The surface that this antibody Fv covered on its target, a bacterial demethylase, consisted of a glycine-rich loop, a short strand and the largely hydrophobic face of a helix near the C-terminus.

Target sequence: MIEKFKTKVGWTVYKIPAIKTTLWGGFGICDHCNSSTDFGYLIPVLNHYCCEKCFRDWEKTARFYPEDLEVENKRIKYYENILNIIEKRGKE

Starting design: VH: QVQLVQSGAEVKKPGSSVKVSCEASGVNFRDSAFSWVRQAPGQGLEWMGGIVVYYELTNYAQKFQGRVTITADGLTSTVYMELSRLRSEDTAVYFCARILQDLKTGKIAIDIWGQGTMVTVSA VL: DIQMTQSPSSLSASVGDRVTITCRASQSVPRRLNWYQQKPGKAPSLLIFSASRLESGVPSRFSGSGSGTDFTLTISSLQPEDFATYYCQQYNPGLYTFGQGTKVEIK

The predicted pose of the binder on its target:
């Protein structure tokens, strides 16, 4: 199941099972530690997919930068379209 | 033995369209993803777009958005690429290729390529 | 889209030489970078995936390194069959980009 939420400092994040993103390209492997993961966190403002450990580590030190909101919003639009297609077809 | 076999060479006039086929064998087609990559004579590789068959999810390079359509037919295990409003600079070899994702090794790559299809656009 | 710039565009080398090819991304792509070899009249073949991992059957004289924006392909001792064009390729989720290629020619 894909879960959308905001971090404490306000960034949008999606928790996504790796299997739902297979063959889409670029997900299922943590961008920070290169480990495979069954569930990961897609962070639009970074354009990264992270395992839980690396996500929690990032979250501890993450700061909010208003100037990056435009980049985040553009990526959210891109990802929302793709994730909606995956959810409709997959019917978990 | 995974194999991608493409349709034959084509000669087209400017303004027309071309549809190239790519038949896959030795693979679970429904669970596969494919790319189309072109190469003009003496030039480099240019990614055009791809399709994830299971989701019918397509994505196209910005340069080709609006001119390219990639589709898949599960009954014939065939991927198609259609390029419209052809111009002389669209003269190229067009490759279909399989995108492999192996979560255990972290491999995400184009690993199997078709033989290529020459499309010549001339008046 | 992310731009990939290879350097050099071409080079001449002798059998036995150490060859180094670089690739720079316009944005960080962590380790989401592959290297391909293409011989004249043939489709490309995968050499290196995830920046540094060798594809099965590829000789150990090939190696890849780097992360983020700067990546290197190295051939430690050039062999006659290595005269070819080499491409880097990034994969951002759903979008791929090739570098312009580096042609390695016999001196």
């Amino acid at each position: 199941m894909i879960e959308k939420f905001k971090t404490k400092v306000g960034w949008t994040v999606y928790k996504i099972p790796a299997i739902k993103t297979t063959l889409w390209g670029g997900f299922g492997i943590c961008d920070h530690c290169n480990s495979s993961t069954d569930f990961g966190y897609l962070i639009p403002v970074l354009n990264h997919y992270c395992c839980e450990k690396c996500f929690r580590d990032w979250e501890k030190t993450a700061r909010f930068y208003p100037e990056d909101l435009e980049v985040e919003n553009k990526r959210i639009k891109y990802y929302e379209n793709i994730l909606n297609i995956i959810e409709k077809r997959g019917k978990e | 033995q995974v194999q991608l076999v493409q349709s034959g060479a084509e000669v087209k006039k400017p303004g027309s369209s071309v549809k190239v086929s790519c038949e896959a064998s030795g693979v679970n087609f429904r669970d596969s993803a494919f790319s189309w990559v072109r190469q003009a004579p003496g030039q480099g590789l240019e990614w055009m777009g791809g399709i994830v068959v299971y989701y019918e999810l397509t994505n196209y390079a910005q340069k080709f958005q609006g001119r390219v359509t990639i589709t898949a037919d599960g009954l014939t295990s065939t991927v198609y690429m259609e390029l419209s409003r052809l111009r002389s600079e669209d003269t190229a070899v067009y490759f279909c290729a399989r995108i492999l994702q192996d979560l255990k090794t972290g491999k995400i790559a184009i690993d199997i390529w078709g033989q290529g299809t020459m499309v010549t656009v001339s008046a | 889209d992310i731009q990939m710039t290879q350097s050099p565009s071409s080079l001449s080398a002798s059998v036995g030489d150490r060859v180094t090819i670089t690739c720079r991304a316009s944005q960080s792509v962590p380790r989401r970078l592959n290297w391909y070899q293409q011989k004249p009249g043939k489709a490309p073949s995968l050499l290196i995936f995830s920046a540094s991992r060798l594809e099965s059957g590829v000789p150990s004289r090939f190696s890849g390194s780097g992360s983020g924006t700067d990546f290197t392909l190295t051939i430690s001792s050039l062999q006659p069959e290595d005269f070819a064009t080499y491409y880097c390729q990034q994969y951002n989720p759903g979008l791929y980009t090739f570098g312009q290629g580096t042609k390695v020619e016999i001196k």

All structures and effects described here were computed, and none was checked in a binding experiment. Residues are numbered sequentially along each chain rather than by an antibody scheme. Each candidate carried a single replacement and was compared with the best design so far.

## Candidate 1: VH position 108

The first replacement was I to P at position 108 of VH, in CDR-H3, where the isoleucine lay against target G25 and G26. Predicted affinity was essentially unchanged, and the starting design was kept. Proline touched only G25, while VH Q101 and VL S28 gained hydrogen bonds to the target, which may have offset the loss.

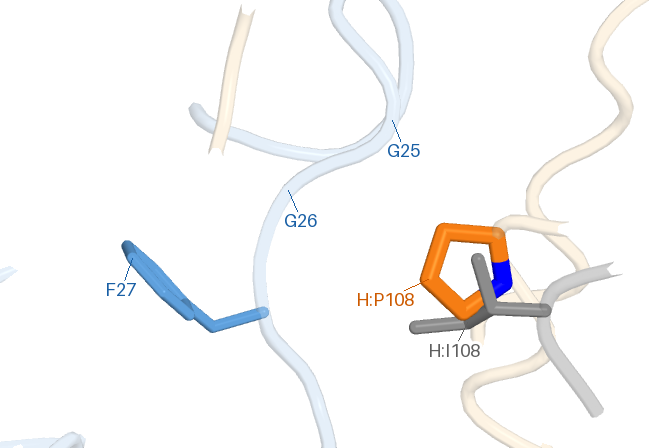
I to P at VH position 108 beside target G25, G26 and F27, with the old side chain gray, the new one orange and target residues blue. The close-ups each come from a single predicted structure, whose polar contacts are dashed; the text follows the consensus of the predictions, so the two can differ.

## Candidate 2: VL position 30

In CDR-L1, VL P30 rested on target D31 and H48. With P to T at position 30, the modelled interaction got weaker, and the replacement was dropped. The complex could not be predicted reliably, but a small polar side chain may have been a poor substitute for a ring against this patch.

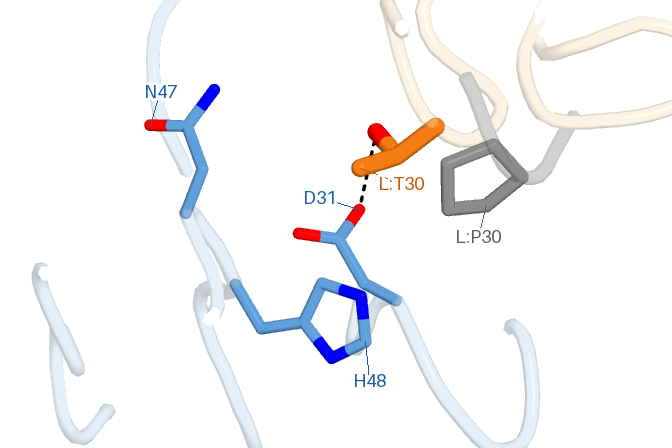
P to T at VL position 30, with target D31, N47 and H48.

## Candidate 3: VH position 31

D to F at position 31 of VH altered a CDR-H1 residue that only grazed target L23. The candidate was expected to be a much weaker binder and was set aside. Its placement on the target was uncertain, and so slight an original contact did not explain the size of the loss.

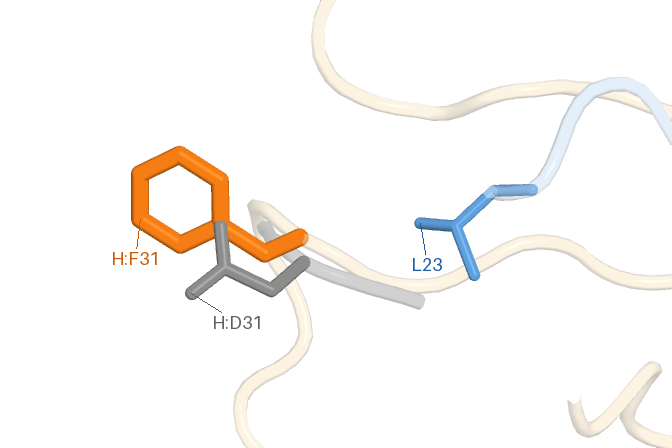
D to F at VH position 31, overlaid on the earlier complex near target L23.

## Candidate 4: VH position 99

VH I99, in CDR-H3, had no consistent contact with the target. After I to W at position 99, predicted affinity stayed about level, so the starting design remained. Tryptophan found no steady partner either, and VH L103 lost touch with target T22, as did VH I108 with target G25 and G26. The extra bulk apparently added nothing useful.

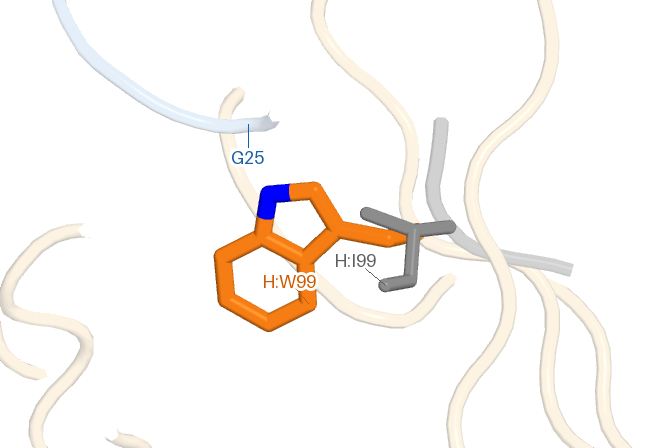
I to W at VH position 99, with target G25.

## Candidate 5: VH position 52

The next candidate carried V to Y at position 52 of VH, where the CDR-H2 valine sat against target L23 and W24. Predicted affinity was lower, and valine was retained. No dependable arrangement of the complex emerged. A compact hydrophobic group probably fitted beside these large target side chains more easily than a phenol ring.

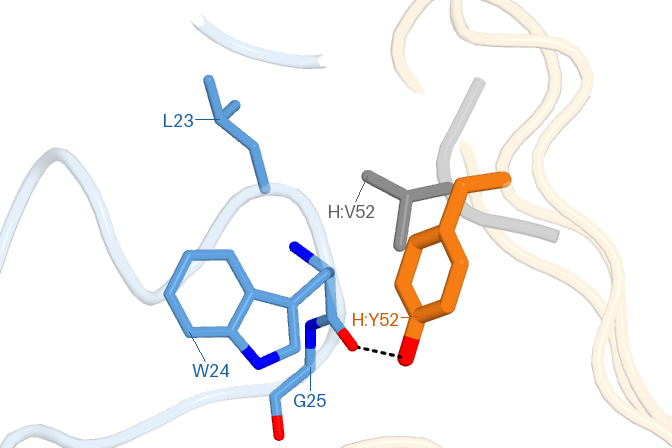
V to Y at VH position 52, with target L23, W24 and G25.

## Candidate 6: VH position 55

VH Y55, also in CDR-H2, lay against target I86 and R89 and hydrogen-bonded to the backbone of target K20. Y to K at position 55 made the modelled interaction far weaker and was rejected. The binding geometry became uncertain. Lysine lacked the broad ring and its hydroxyl, and its positive charge may also have been unwelcome near R89.

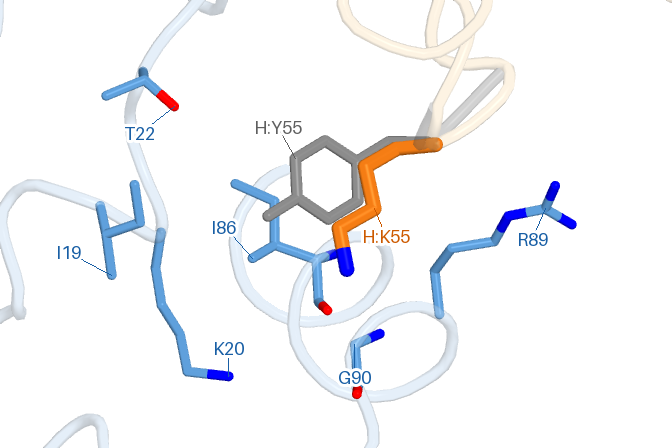
Y to K at VH position 55, overlaid on the earlier complex near target K20, I86 and R89.

## Candidate 7: VL position 32

R to E at position 32 of VL reversed the charge of a CDR-L1 residue that formed a salt bridge with target D31. This candidate was expected to be a weaker binder and was not kept. Although its structure was too uncertain to interpret, the likely cause was an attraction turned into repulsion between carboxylates.

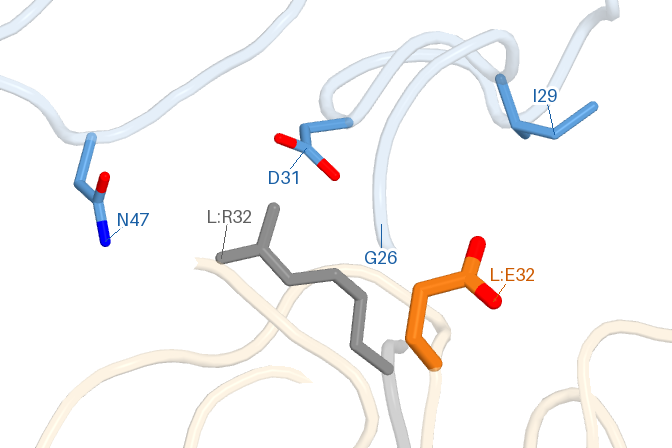
R to E at VL position 32, overlaid on the earlier complex near target D31 and N47.

## Candidate 8: VL position 93

In CDR-L3, VL P93 nestled against target G26 and F27, and its backbone hydrogen-bonded to target Y78. Predicted affinity was lower with P to D at position 93, so proline stayed. The model settled on no trustworthy complex. Aspartate presumably put a charge against a nonpolar patch while loosening the loop that proline had restrained.

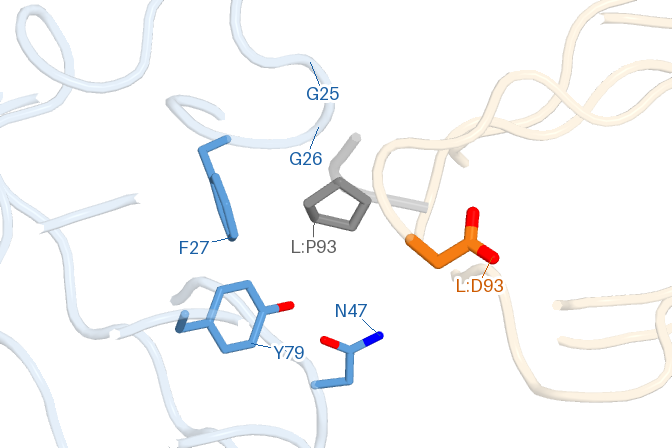
P to D at VL position 93, overlaid on the earlier complex near target G26, F27 and Y79.

## Candidate 9: VH position 106

G to K at position 106 of VH added a side chain where CDR-H3 only brushed target I29. The modelled interaction got stronger, and this became the best design so far. Lysine lay along target I29 and N34 and hydrogen-bonded to the N34 backbone. VH I108 also reached target I29, and VL P93 reached target Y79. A long chain with a polar tip probably suited a stretch of loop that glycine had left uncovered.

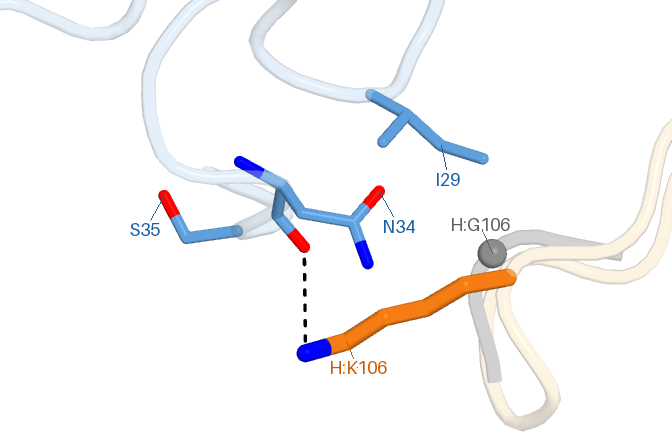
G to K at VH position 106, with target I29, N34 and S35.

## Candidate 10: VH position 108

With VH K106 in place, VH I108 contacted target G26 and I29. I to S at position 108 gave a lower predicted affinity and was discarded. Serine hydrogen-bonded to the backbone of target G25, but the isoleucine's contacts disappeared, and VL P93 lost target G26. Nonpolar coverage seemed to be worth more here than the new bond.

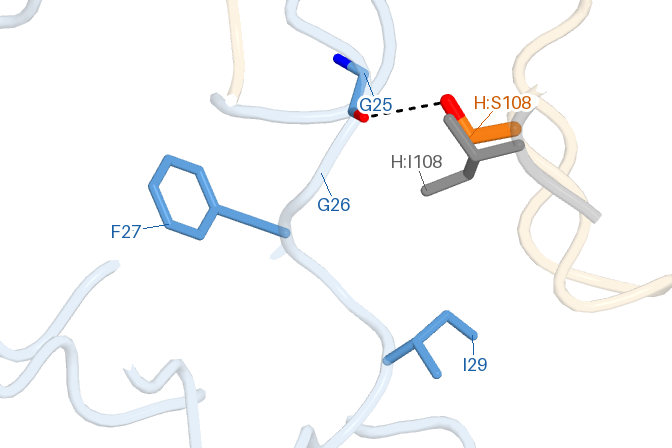
I to S at VH position 108, with target G25, G26 and I29.

## Candidate 11: VH position 55

Y to V at position 55 of VH replaced a ring then touching target L23, I86 and R89. The result was expected to be a far weaker binder, and tyrosine was kept. Valine contacted target L23, W24, I85 and I86, but the Fv shifted. VH R30 came near the like-charged target R89, VH N59 lost its hydrogen bond to target Y78, and VH K106 no longer leaned on target N34. Hydrophobicity alone apparently could not hold the original orientation.

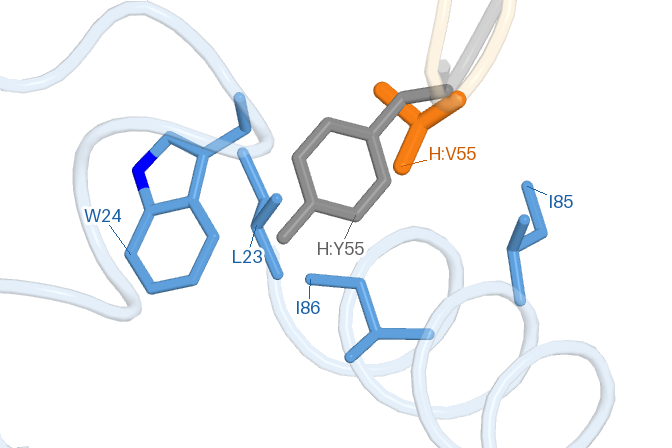
Y to V at VH position 55, with the old binder overlaid on the new complex near target L23, W24, I85 and I86.

## Candidate 12: VL position 30

The proline resting on target D31 and H48 was exchanged again, this time by P to Y at position 30 of VL. Predicted affinity was higher, and the replacement was carried forward. Tyrosine preserved both contacts and added a hydrogen bond to the backbone of target L46. Unlike threonine, it probably had both a ring to cover the patch and the length to reach that backbone.

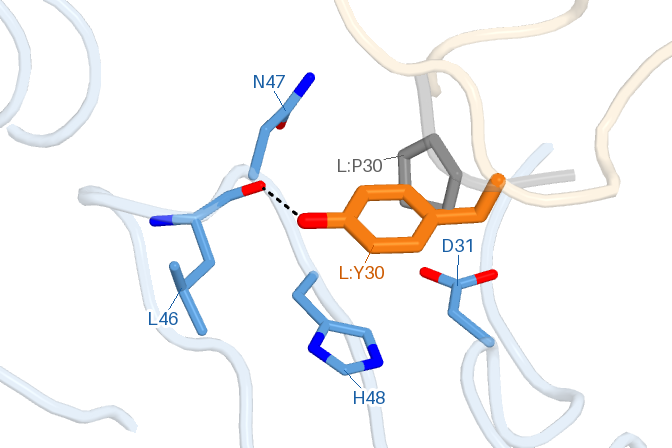
P to Y at VL position 30, with target D31, L46, N47 and H48.

## Candidate 13: VL position 91

VL Y91, in CDR-L3, leaned on target G26. With Y to H at position 91, the candidate was expected to be a stronger binder and became the best design so far. Histidine only skimmed target G25, so its own contacts did not explain the gain. VL Y30 newly touched target N47, suggesting that the smaller ring may have let its neighbors settle.

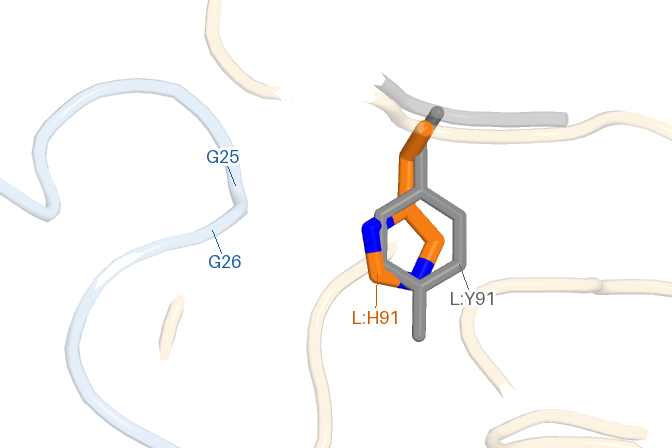
Y to H at VL position 91, with target G25 and G26.

## Candidate 14: VH position 55

Y to T at position 55 of VH removed the tyrosine that touched target I86 and R89 and bonded to the K20 backbone. The modelled interaction became much weaker, and the candidate was abandoned. Its position on the target was poorly defined. Threonine offered a hydroxyl but, like lysine and valine, presumably could not match the shape and span of the aromatic ring.

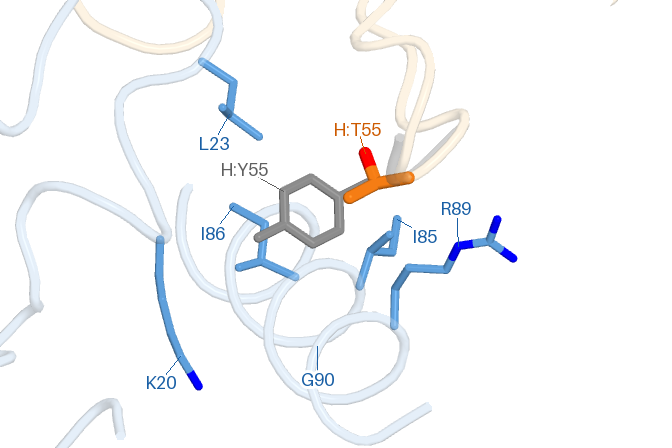
Y to T at VH position 55, overlaid on the earlier complex near target K20, I86 and R89.

## Candidate 15: VH position 108

VH I108 now lay against target G25 and I29. Predicted affinity was far lower after I to K at position 108, and isoleucine remained. No reliable complex was obtained. Together with the proline and serine results, this suggested a nonpolar site that tolerated a polar group poorly and a long, charged one even less.

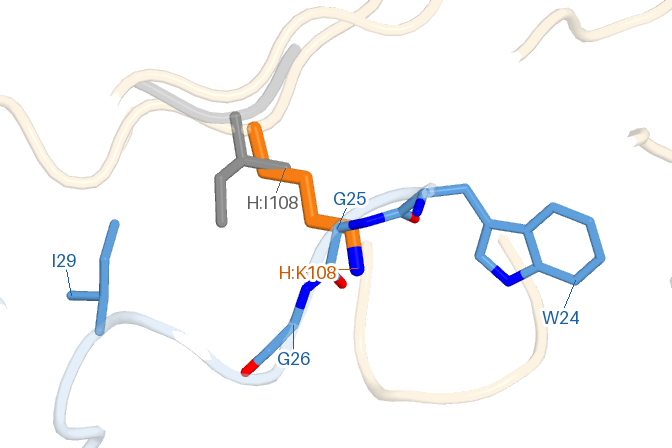
I to K at VH position 108, overlaid on the earlier complex near target G25 and I29.

## Candidate 16: VH position 101

In CDR-H3, VH Q101 touched target T22 and hydrogen-bonded to the backbone of target T22 and G25. Q to R at position 101 weakened the modelled interaction sharply and was not adopted. The predicted arrangement was doubtful. Arginine, longer and charged, probably could not reproduce the close fit of a neutral amide against the loop.

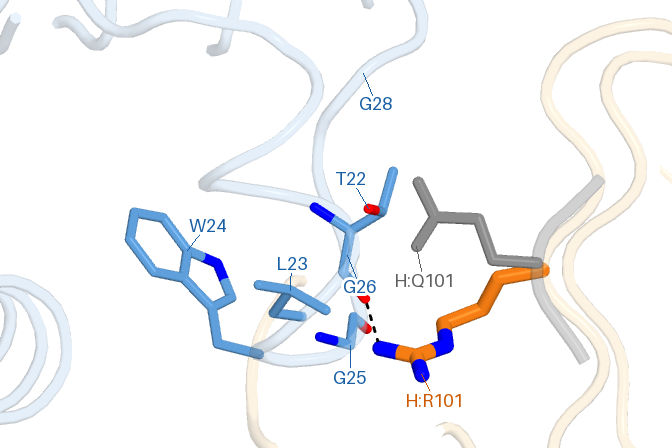
Q to R at VH position 101, with target T22, G25 and G26.

## Candidate 17: VH position 106

K to G at position 106 of VH restored the original residue, removing the lysine that lay on target N34 and bonded to its backbone. This candidate was expected to be a much weaker binder, so lysine stayed. The complex could no longer be placed with confidence, which suggested that the hold on N34 still mattered after the VL replacements.

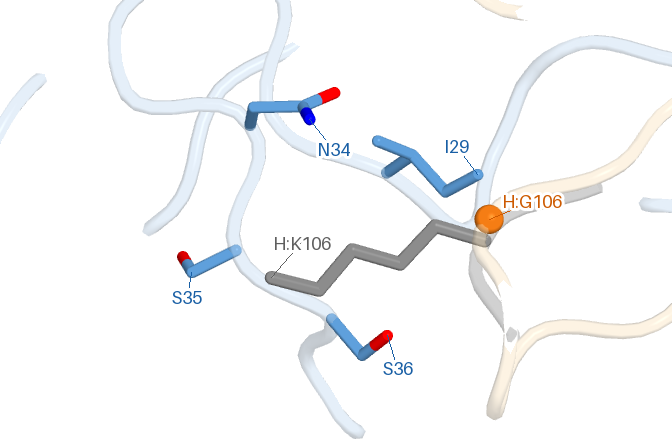
K to G at VH position 106, overlaid on the earlier complex near target I29, N34 and S35.

## The resulting design

Candidate 13 was the best overall, combining G to K at VH position 106, P to Y at VL position 30 and Y to H at VL position 91. Its predicted affinity was far higher than that of the starting design, and its interface was modelled with confidence.

Final design: VH: QVQLVQSGAEVKKPGSSVKVSCEASGVNFRDSAFSWVRQAPGQGLEWMGGIVVYYELTNYAQKFQGRVTITADGLTSTVYMELSRLRSEDTAVYFCARILQDLKTKKIAIDIWGQGTMVTVSA VL: DIQMTQSPSSLSASVGDRVTITCRASQSVYRRLNWYQQKPGKAPSLLIFSASRLESGVPSRFSGSGSGTDFTLTISSLQPEDFATYYCQQHNPGLYTFGQGTKVEIK

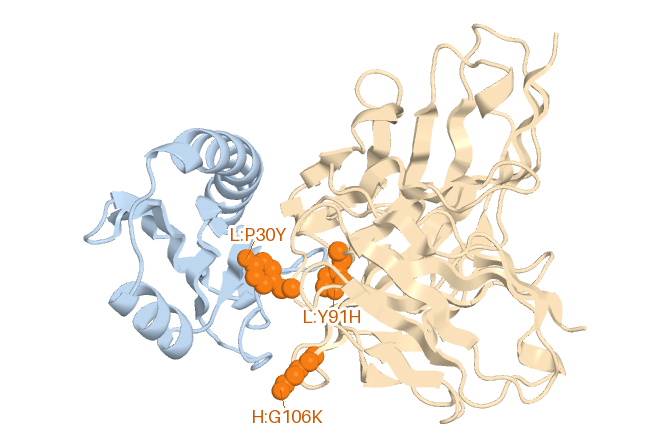
The final complex, with the target pale blue, the binder pale orange and side chains that differ from the start as orange spheres.

On the helical side of the target, the predictions favored tyrosine at VH 55, spanning target K20, I86 and R89, and compact valine at VH 52 against target L23 and W24. Along the glycine-rich loop they favored a neutral amide at VH 101, a nonpolar side chain at VH 108, proline at VL 93 and the smaller histidine ring at VL 91. Around target D31, N34 and the strand, they favored a positive charge at VL 32 and long side chains able to hydrogen-bond to the target backbone: lysine at VH 106 and tyrosine at VL 30.

The predictions argued against losing the ring at VH 55, placing large aromatics at VH 31 or 52, facing target D31 with an acid, and introducing charge against the glycine-rich loop at VH 101, VH 108 or VL 93.